# A minibinder against the DUF4829 domain-containing protein of Lachnospira eligens

Target sequence: MEDAVKVIKRKFKHMKGFELHKVYFVDDEFSESTLQAVNAKGKKQGWTEKFTQVVYFQTDFQTPIKESDINNPEWEANTEYIHYGWTLARSDGGKWRIISEGY

Starting binder: SDSSSSEDKKEKMEEFRRKLTAYGQFLNLLKLVDDKELIKSASKIYSEMMKLLNKHSKNVSSAALKKFEKLEKKYKKLKKEFDKKQAKAQ

A model of the two together, with the target as the first chain:
């Protein structure tokens, strides 16, 4: 779990002009259902990888003033995004991958 | 005292803020299973909850709390609909 949050923290460290303000950690209430959903989607799409863990958390972050520094076309410049969700998954011994993000 | 204090309203709003993460997790699950009807309904409710929290972060009104409680009831109905669909799919 801490390792998955480190993936997102590292992402924000490498994004010029972004500020990570807060991290909200959530209980694992939907983790089993989410894992099943991610793997079912992968099977439909022909993925061979089967994920064994998922984690969900939220962040508050500020985008840079310059639009040219935005690296996601869905993000607006000079905007604070609050309670922005992140779902990460991994297989045994694997790296955490961002599966879904946003609202 | 004869009504909710400002501190009680603030505490209740912070409780709703904490719950927002669980509601966001449910919305994300709906997106992963691609239930377009439930996604549409839940997204609207979640967006309204975020707007209320953002607008009333420091000055909490009884009207805002009441509206949040109504939105929470709607969200719980959607969760019941989801659970029913999951049971039917089995």
């Amino acid at each position: 779990m801490e390792d998955a949050v480190k993936v997102i923290k590292r992402k924000f460290k490498h994004m010029k002009g972004f500020e990570l303000h807060k991290v909200y950690f959530v209980d694992d209430e939907f983790s089993e259902s989410t894992l099943q959903a991610v793997n079912a989607k992968g099977k439909k799409q022909g993925w061979t990888e089967k994920f064994t863990q998922v984690v969900y958390f939220q962040t508050d972050f500020q985008t840079p003033i310059k639009e040219s520094d935005i690296n996601n076309p869905e993000w607006e410049a000079n905007t604070e995004y609050i309670h922005y969700g992140w779902t990460l998954a991994r297989s045994d011994g694997g790296k955490w991958r961002i599966i879904s993000e946003g609202y | 005292s004869d009504s909710s204090s400002s501190e009680d309203k603030k505490e209740k709003m912070e409780e709703f803020r904490r719950k927002l993460t669980a509601y966001g997790q449910f919305l994300n699950l709906l997106k992963l299973v691609d239930d377009k009807e439930l996604i549409k309904s839940a997204s609207k409710i979640y967006s309204e909850m975020m707007k209320l929290l953002n607008k009333h972060s420091k000055n909490v009104s009884s009207a805002a709390l009441k509206k949040f409680e109504k939105l929470e009831k709607k969200y719980k109905k959607l969760k019941k609909e989801f659970d029913k669909k999951q049971a039917k799919a089995q």

All structures and changes in binding described here were computed, not measured.

## The middle of the binder's first helix

The first candidate, R17K/F26H/N28G/K31Q, was predicted to impair binding. The model could not place it reliably. In the starting binder, N28 had hydrogen-bonded to target T87 and S100, and K31 to the backbone of target Y103. Glycine cannot make side-chain bonds and tends to weaken helices, making N28G a plausible, though untested, cause.

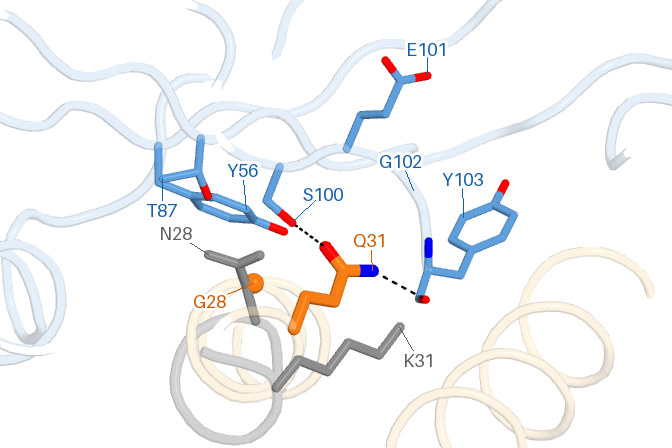
Binder K31Q and N28G near target Y56, T87, S100 and Y103, with old side chains gray, new ones orange and target residues blue. Dashes in these pictures mark polar contacts in a single prediction; the description keeps to bonds found in a majority of the models.

R17K/Q25I was also less likely to bind than the start, by the model, and its position was uncertain. Binder R17 had only grazed target H83, whereas Q25 lay against target F30 and Y56, a site that a short, branched isoleucine may fill poorly.

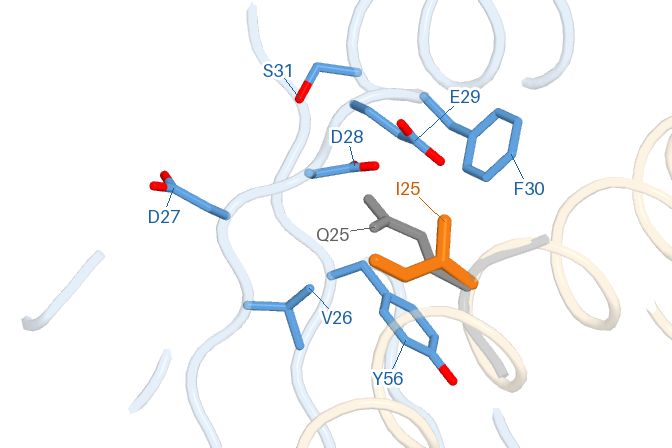
Binder Q25I beside target V26, F30 and Y56.

Q25Y alone was predicted to stabilize the complex greatly. The tyrosine kept glutamine's contacts, extended them to target V26, S31 and T34, and hydrogen-bonded to S31. Its ring presumably filled this partly aromatic patch while the hydroxyl satisfied the polar edge. Binder R17 also gained a hydrogen bond to target H83. This candidate became the parent sequence.

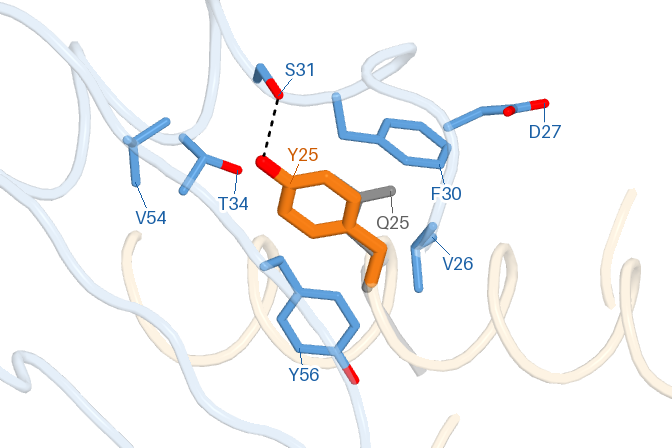
Binder Q25Y among target V26, F30, S31, T34 and Y56.

## The flanking helices and the edges of the site

A22S/K79E was predicted to destabilize the complex. Binder position 22 remained marginal, but K79, on helix 3, had formed a salt bridge with target E29, and glutamate put like charges together there, probably at a cost. Hydrogen bonds from binder R17 and Y46 to target H83 also disappeared.

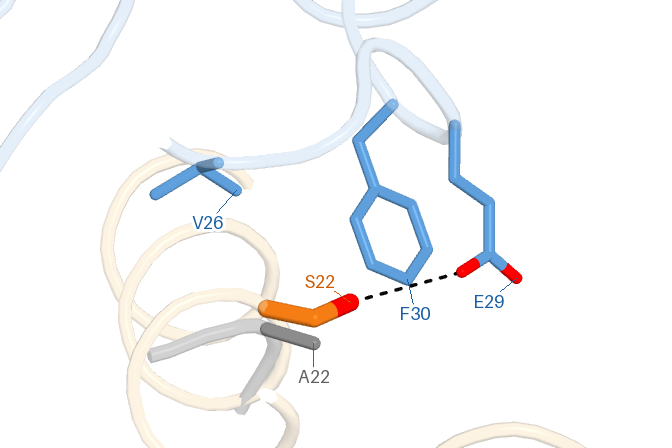
Binder A22S near target V26, E29 and F30.

By the model, M50I made the binder far less likely to bind, leaving no dependable binding mode. Binder M50 had reached from helix 2 to the ring of target Y103. Isoleucine is also hydrophobic, so methionine's length and flexibility seem to have mattered.

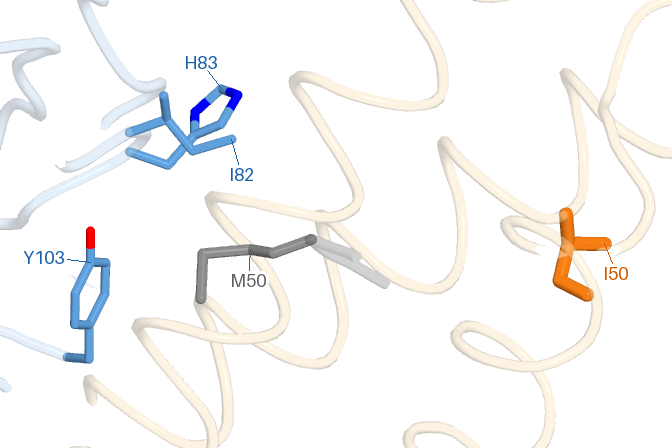
Binder M50I, overlaid on the parent's pose, near target I82, H83 and Y103.

## Helix 1 along the target's helix and sheet

F26L/L29Q/L32E/V33M was predicted to impair binding severely, and the model found no convincing arrangement. Binder F26 and L29 had rested on target F30, and L32 on target V38. Turning both leucines polar probably spoiled this hydrophobic seam.

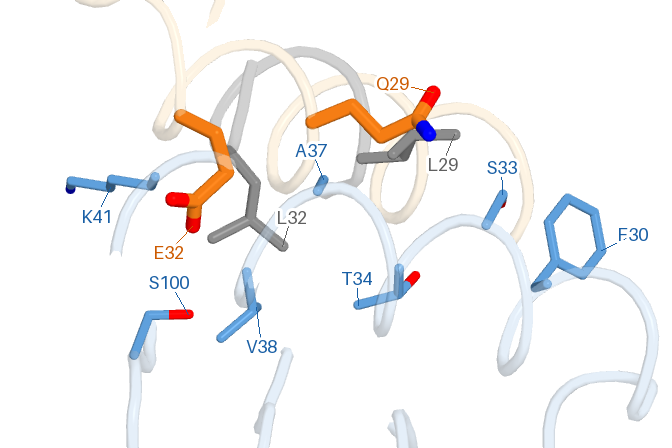
Binder L32E and L29Q facing target F30, S33, T34 and V38.

For T21Q/Y25F/N28E/L32S, the prediction was a less stable complex. Binder Q21 and E28 kept their predecessors' partners. F25 preserved the ring contacts but had no hydroxyl for target S31, while the small S32 only brushed target V38. Binder R17 also let go of target Y24 and H83. Any of these losses could have contributed.

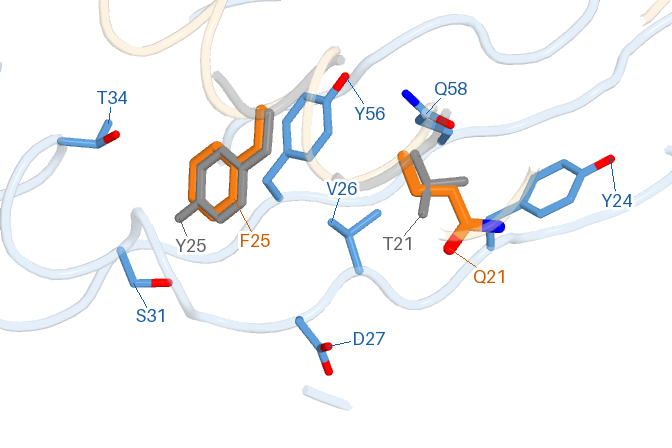
Binder Y25F and T21Q with target Y24, V26, S31, Y56 and Q58.

L20V/Y25R/F26L/K79F was much less likely to bind, by the model, and adopted a different pose. Binder R25 left the target's F30 patch and hydrogen-bonded to S100 and the backbone of E101 and Y103. Binder V20 lost leucine's contact with target H83, and F79 could not pair with target E29. The new bonds apparently did not compensate.

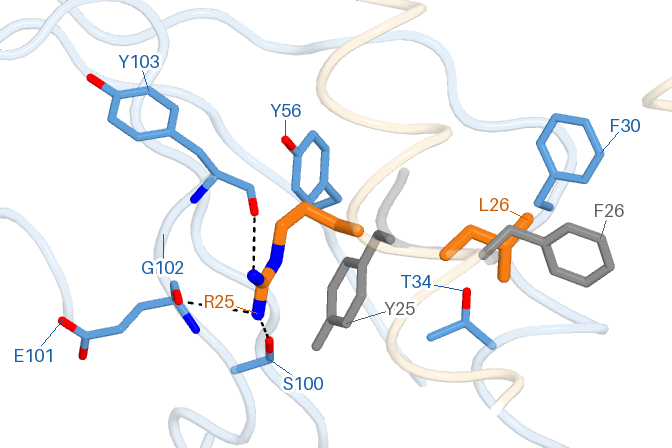
Binder Y25R and F26L near target F30, Y56, S100 and Y103, with the parent overlaid on the candidate's pose.

L32I/N54K was predicted to improve binding. Binder I32 touched target A37 as well as V38, suggesting a closer fit to the target's helix, and L27 gained contact with target Y103. Binder K54 gave up asparagine's contact with target I82 and found no consistent partner. Neither mutation was tested alone, and both entered the parent sequence.

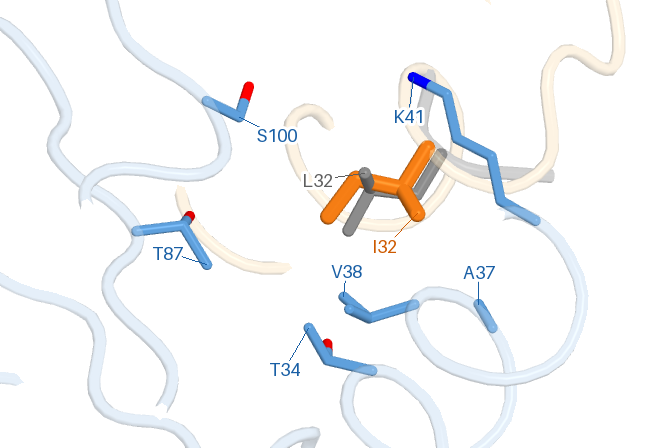
Binder L32I against target T34, A37 and V38.

## Around target F30 and Y103

The model predicted that L27R/L29A/K31D/L53I would strongly destabilize the complex, and it could not dock this candidate confidently. Binder L27 and K31 had both leaned on target Y103, with K31 also bonding to its backbone. Aspartate cannot donate that hydrogen bond, and alanine at 29 probably left a gap against target F30 and T34.

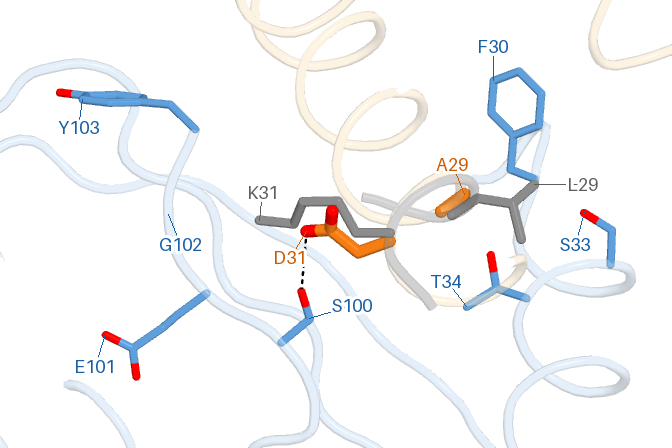
Binder K31D and L29A with target F30, T34, E101 and Y103.

Y25Q/I32L, restoring two starting residues, was predicted to impair binding sharply. Binder L32 still touched target A37 and V38, but Q25 reached neither S31 nor T34, and L29 slipped off T34 too. Given the earlier effect of Q25Y alone, losing tyrosine was probably the main cost.

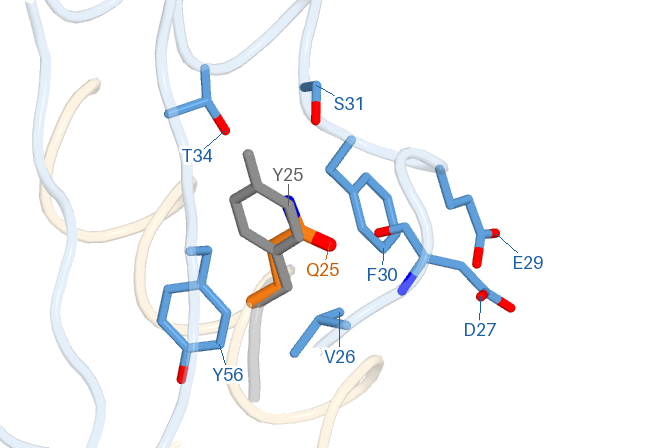
Binder Y25Q beside target F30, S31, T34 and Y56.

Y25F/F26V was far less likely to bind, by the model, and had no reliable placement. It removed the hydroxyl that bonded to target S31 and the neighboring ring that met target F30. F25 had stayed seated in an earlier candidate, so valine at 26, or the combination, may have been responsible.

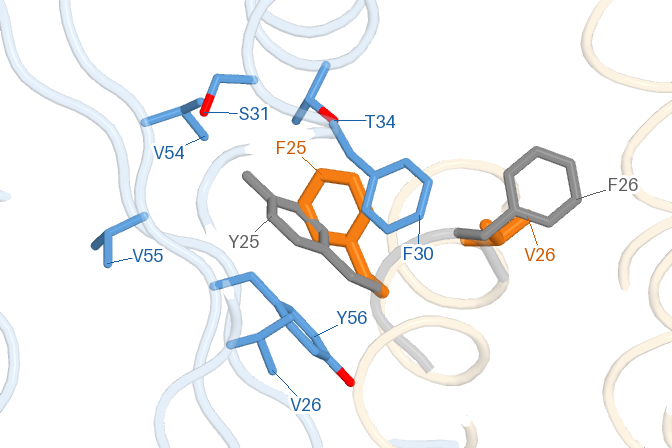
Binder Y25F and F26V near target V26, F30, S31 and Y56.

A large destabilization was predicted for L20V/K31Q, whose binding mode was also unresolved. Valine may fall short of target H83, which binder L20 had touched, and glutamine lacks the reach and charge that lysine brought to target Y103. Both mutations had appeared in earlier unfavorable candidates, but never alone.

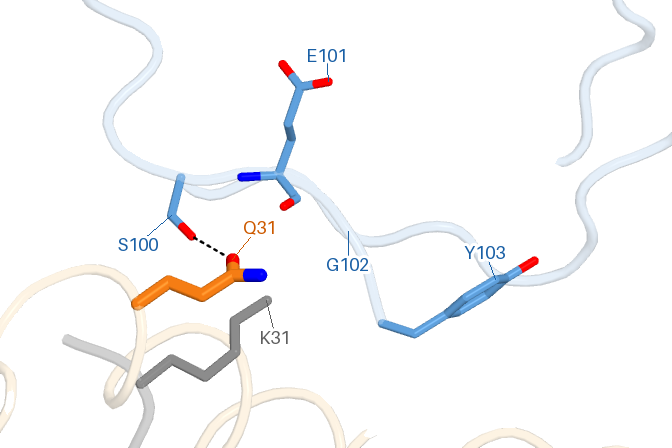
Binder K31Q near target S100, E101, G102 and Y103.

## The target's sheet and C-terminal residues

R17D/N28Q/S43R/L65V was predicted to stabilize the complex. Binder D17 formed a salt bridge with target K22 and kept a hydrogen bond to H83. The longer Q28 still met target Y56 and S100, but traded the bond to T87 for one to the G102 backbone. Binder R43 reached the backbone of target Y103, where serine had made no lasting contact, and L20 gained a backbone hydrogen bond to target Q58. Binder V65 stayed clear of the target. Better polar pairing probably explained the gain, although no mutation was isolated, and all four passed into the parent sequence.

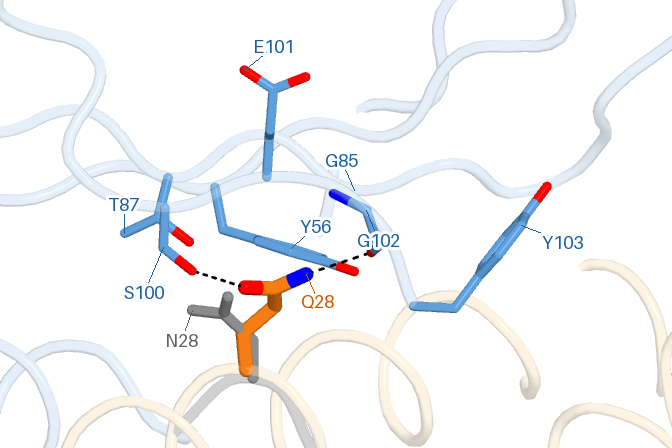
Binder N28Q among target Y56, T87, S100 and G102.

A22V/L27V/K31F/V33R was predicted to impair binding heavily, and the model could not settle its position. Binder A22 and V33 had been peripheral. Phenylalanine, however, cannot reproduce binder K31's hydrogen bonds to the backbone of target E101 and Y103, and V27 may be too short to reach the Y103 ring.

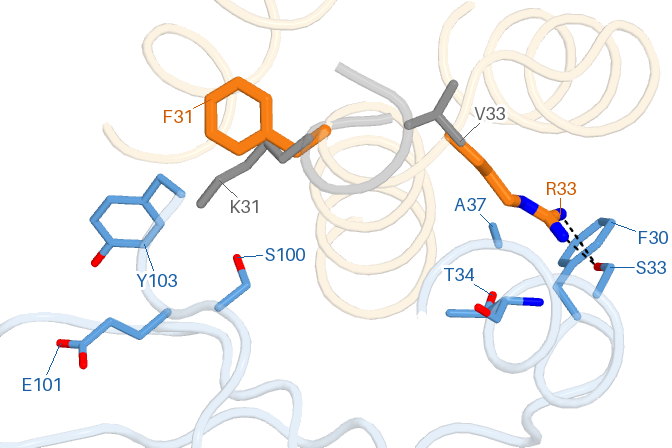
Binder K31F and V33R with target A37, S100, E101 and Y103.

L20F/G24T was much less likely to bind, by the model. Binder F20 still touched target H83 but lost its backbone bond to Q58. Binder T24 bonded to target Q58, while glycine's backbone bond to Y56 vanished. The binder also lost its D17 salt bridge, the Y25 contact with target T34 and the Y46 bond to target Q58. Added bulk probably pushed helix 1 off the sheet.

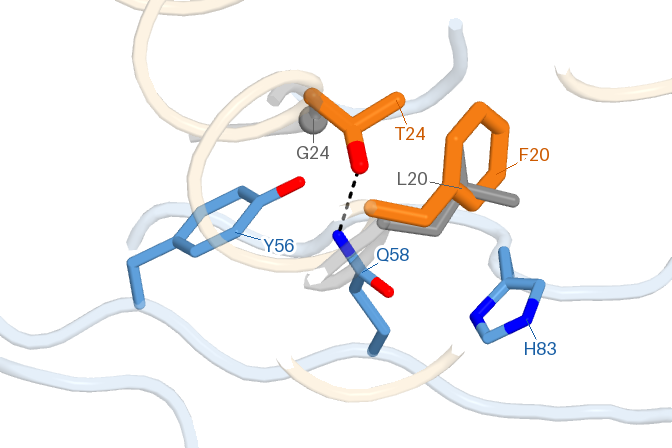
Binder G24T and L20F against target Y56, Q58 and H83.

## The interface as a whole

The best design carried R17D/Q25Y/N28Q/L32I/S43R/N54K/L65V and was far more likely to bind than the start, by the model. In its confidently modelled interface, binder K54 did touch target I82 and hydrogen-bonded to the E80 backbone.

Final binder: SDSSSSEDKKEKMEEFDRKLTAYGYFLQLLKIVDDKELIKSARKIYSEMMKLLKKHSKNVSSAAVKKFEKLEKKYKKLKKEFDKKQAKAQ

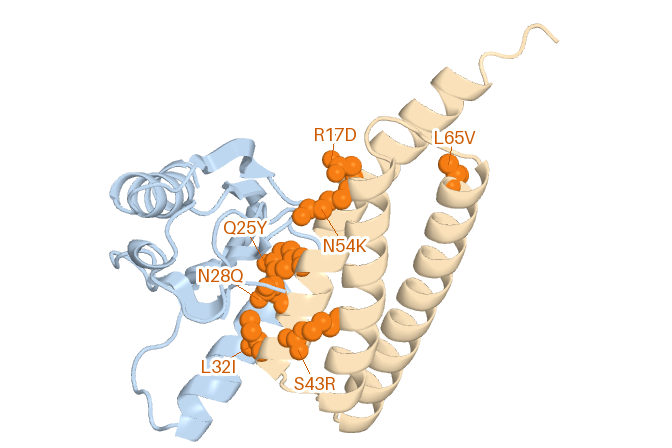
The final complex, with the target pale blue, the binder pale orange and side chains that differ from the start shown as orange spheres.

The predictions favored, most clearly, tyrosine at binder position 25, with its ring against target V26, F30, T34 and Y56 and its hydroxyl on S31. They also favored a long, flexible methionine at 50 against target Y103.

Evidence from combined mutations was less certain. It favored hydrophobic binder residues F26, L29 and I32 along target F30 to V38, L27 beside target Y103, and L20 with a tiny G24 where helix 1 approaches the sheet. Around them, the predictions preferred an acid at binder 17 for target K22, and long hydrogen-bond donors at 28, 31 and 43 for target S100 to Y103. By the same predictions, a design should avoid bulk at 20 and 24, shortened or polar side chains in the hydrophobic seam, loss of lysine at 31, and an acid at 79 facing target E29.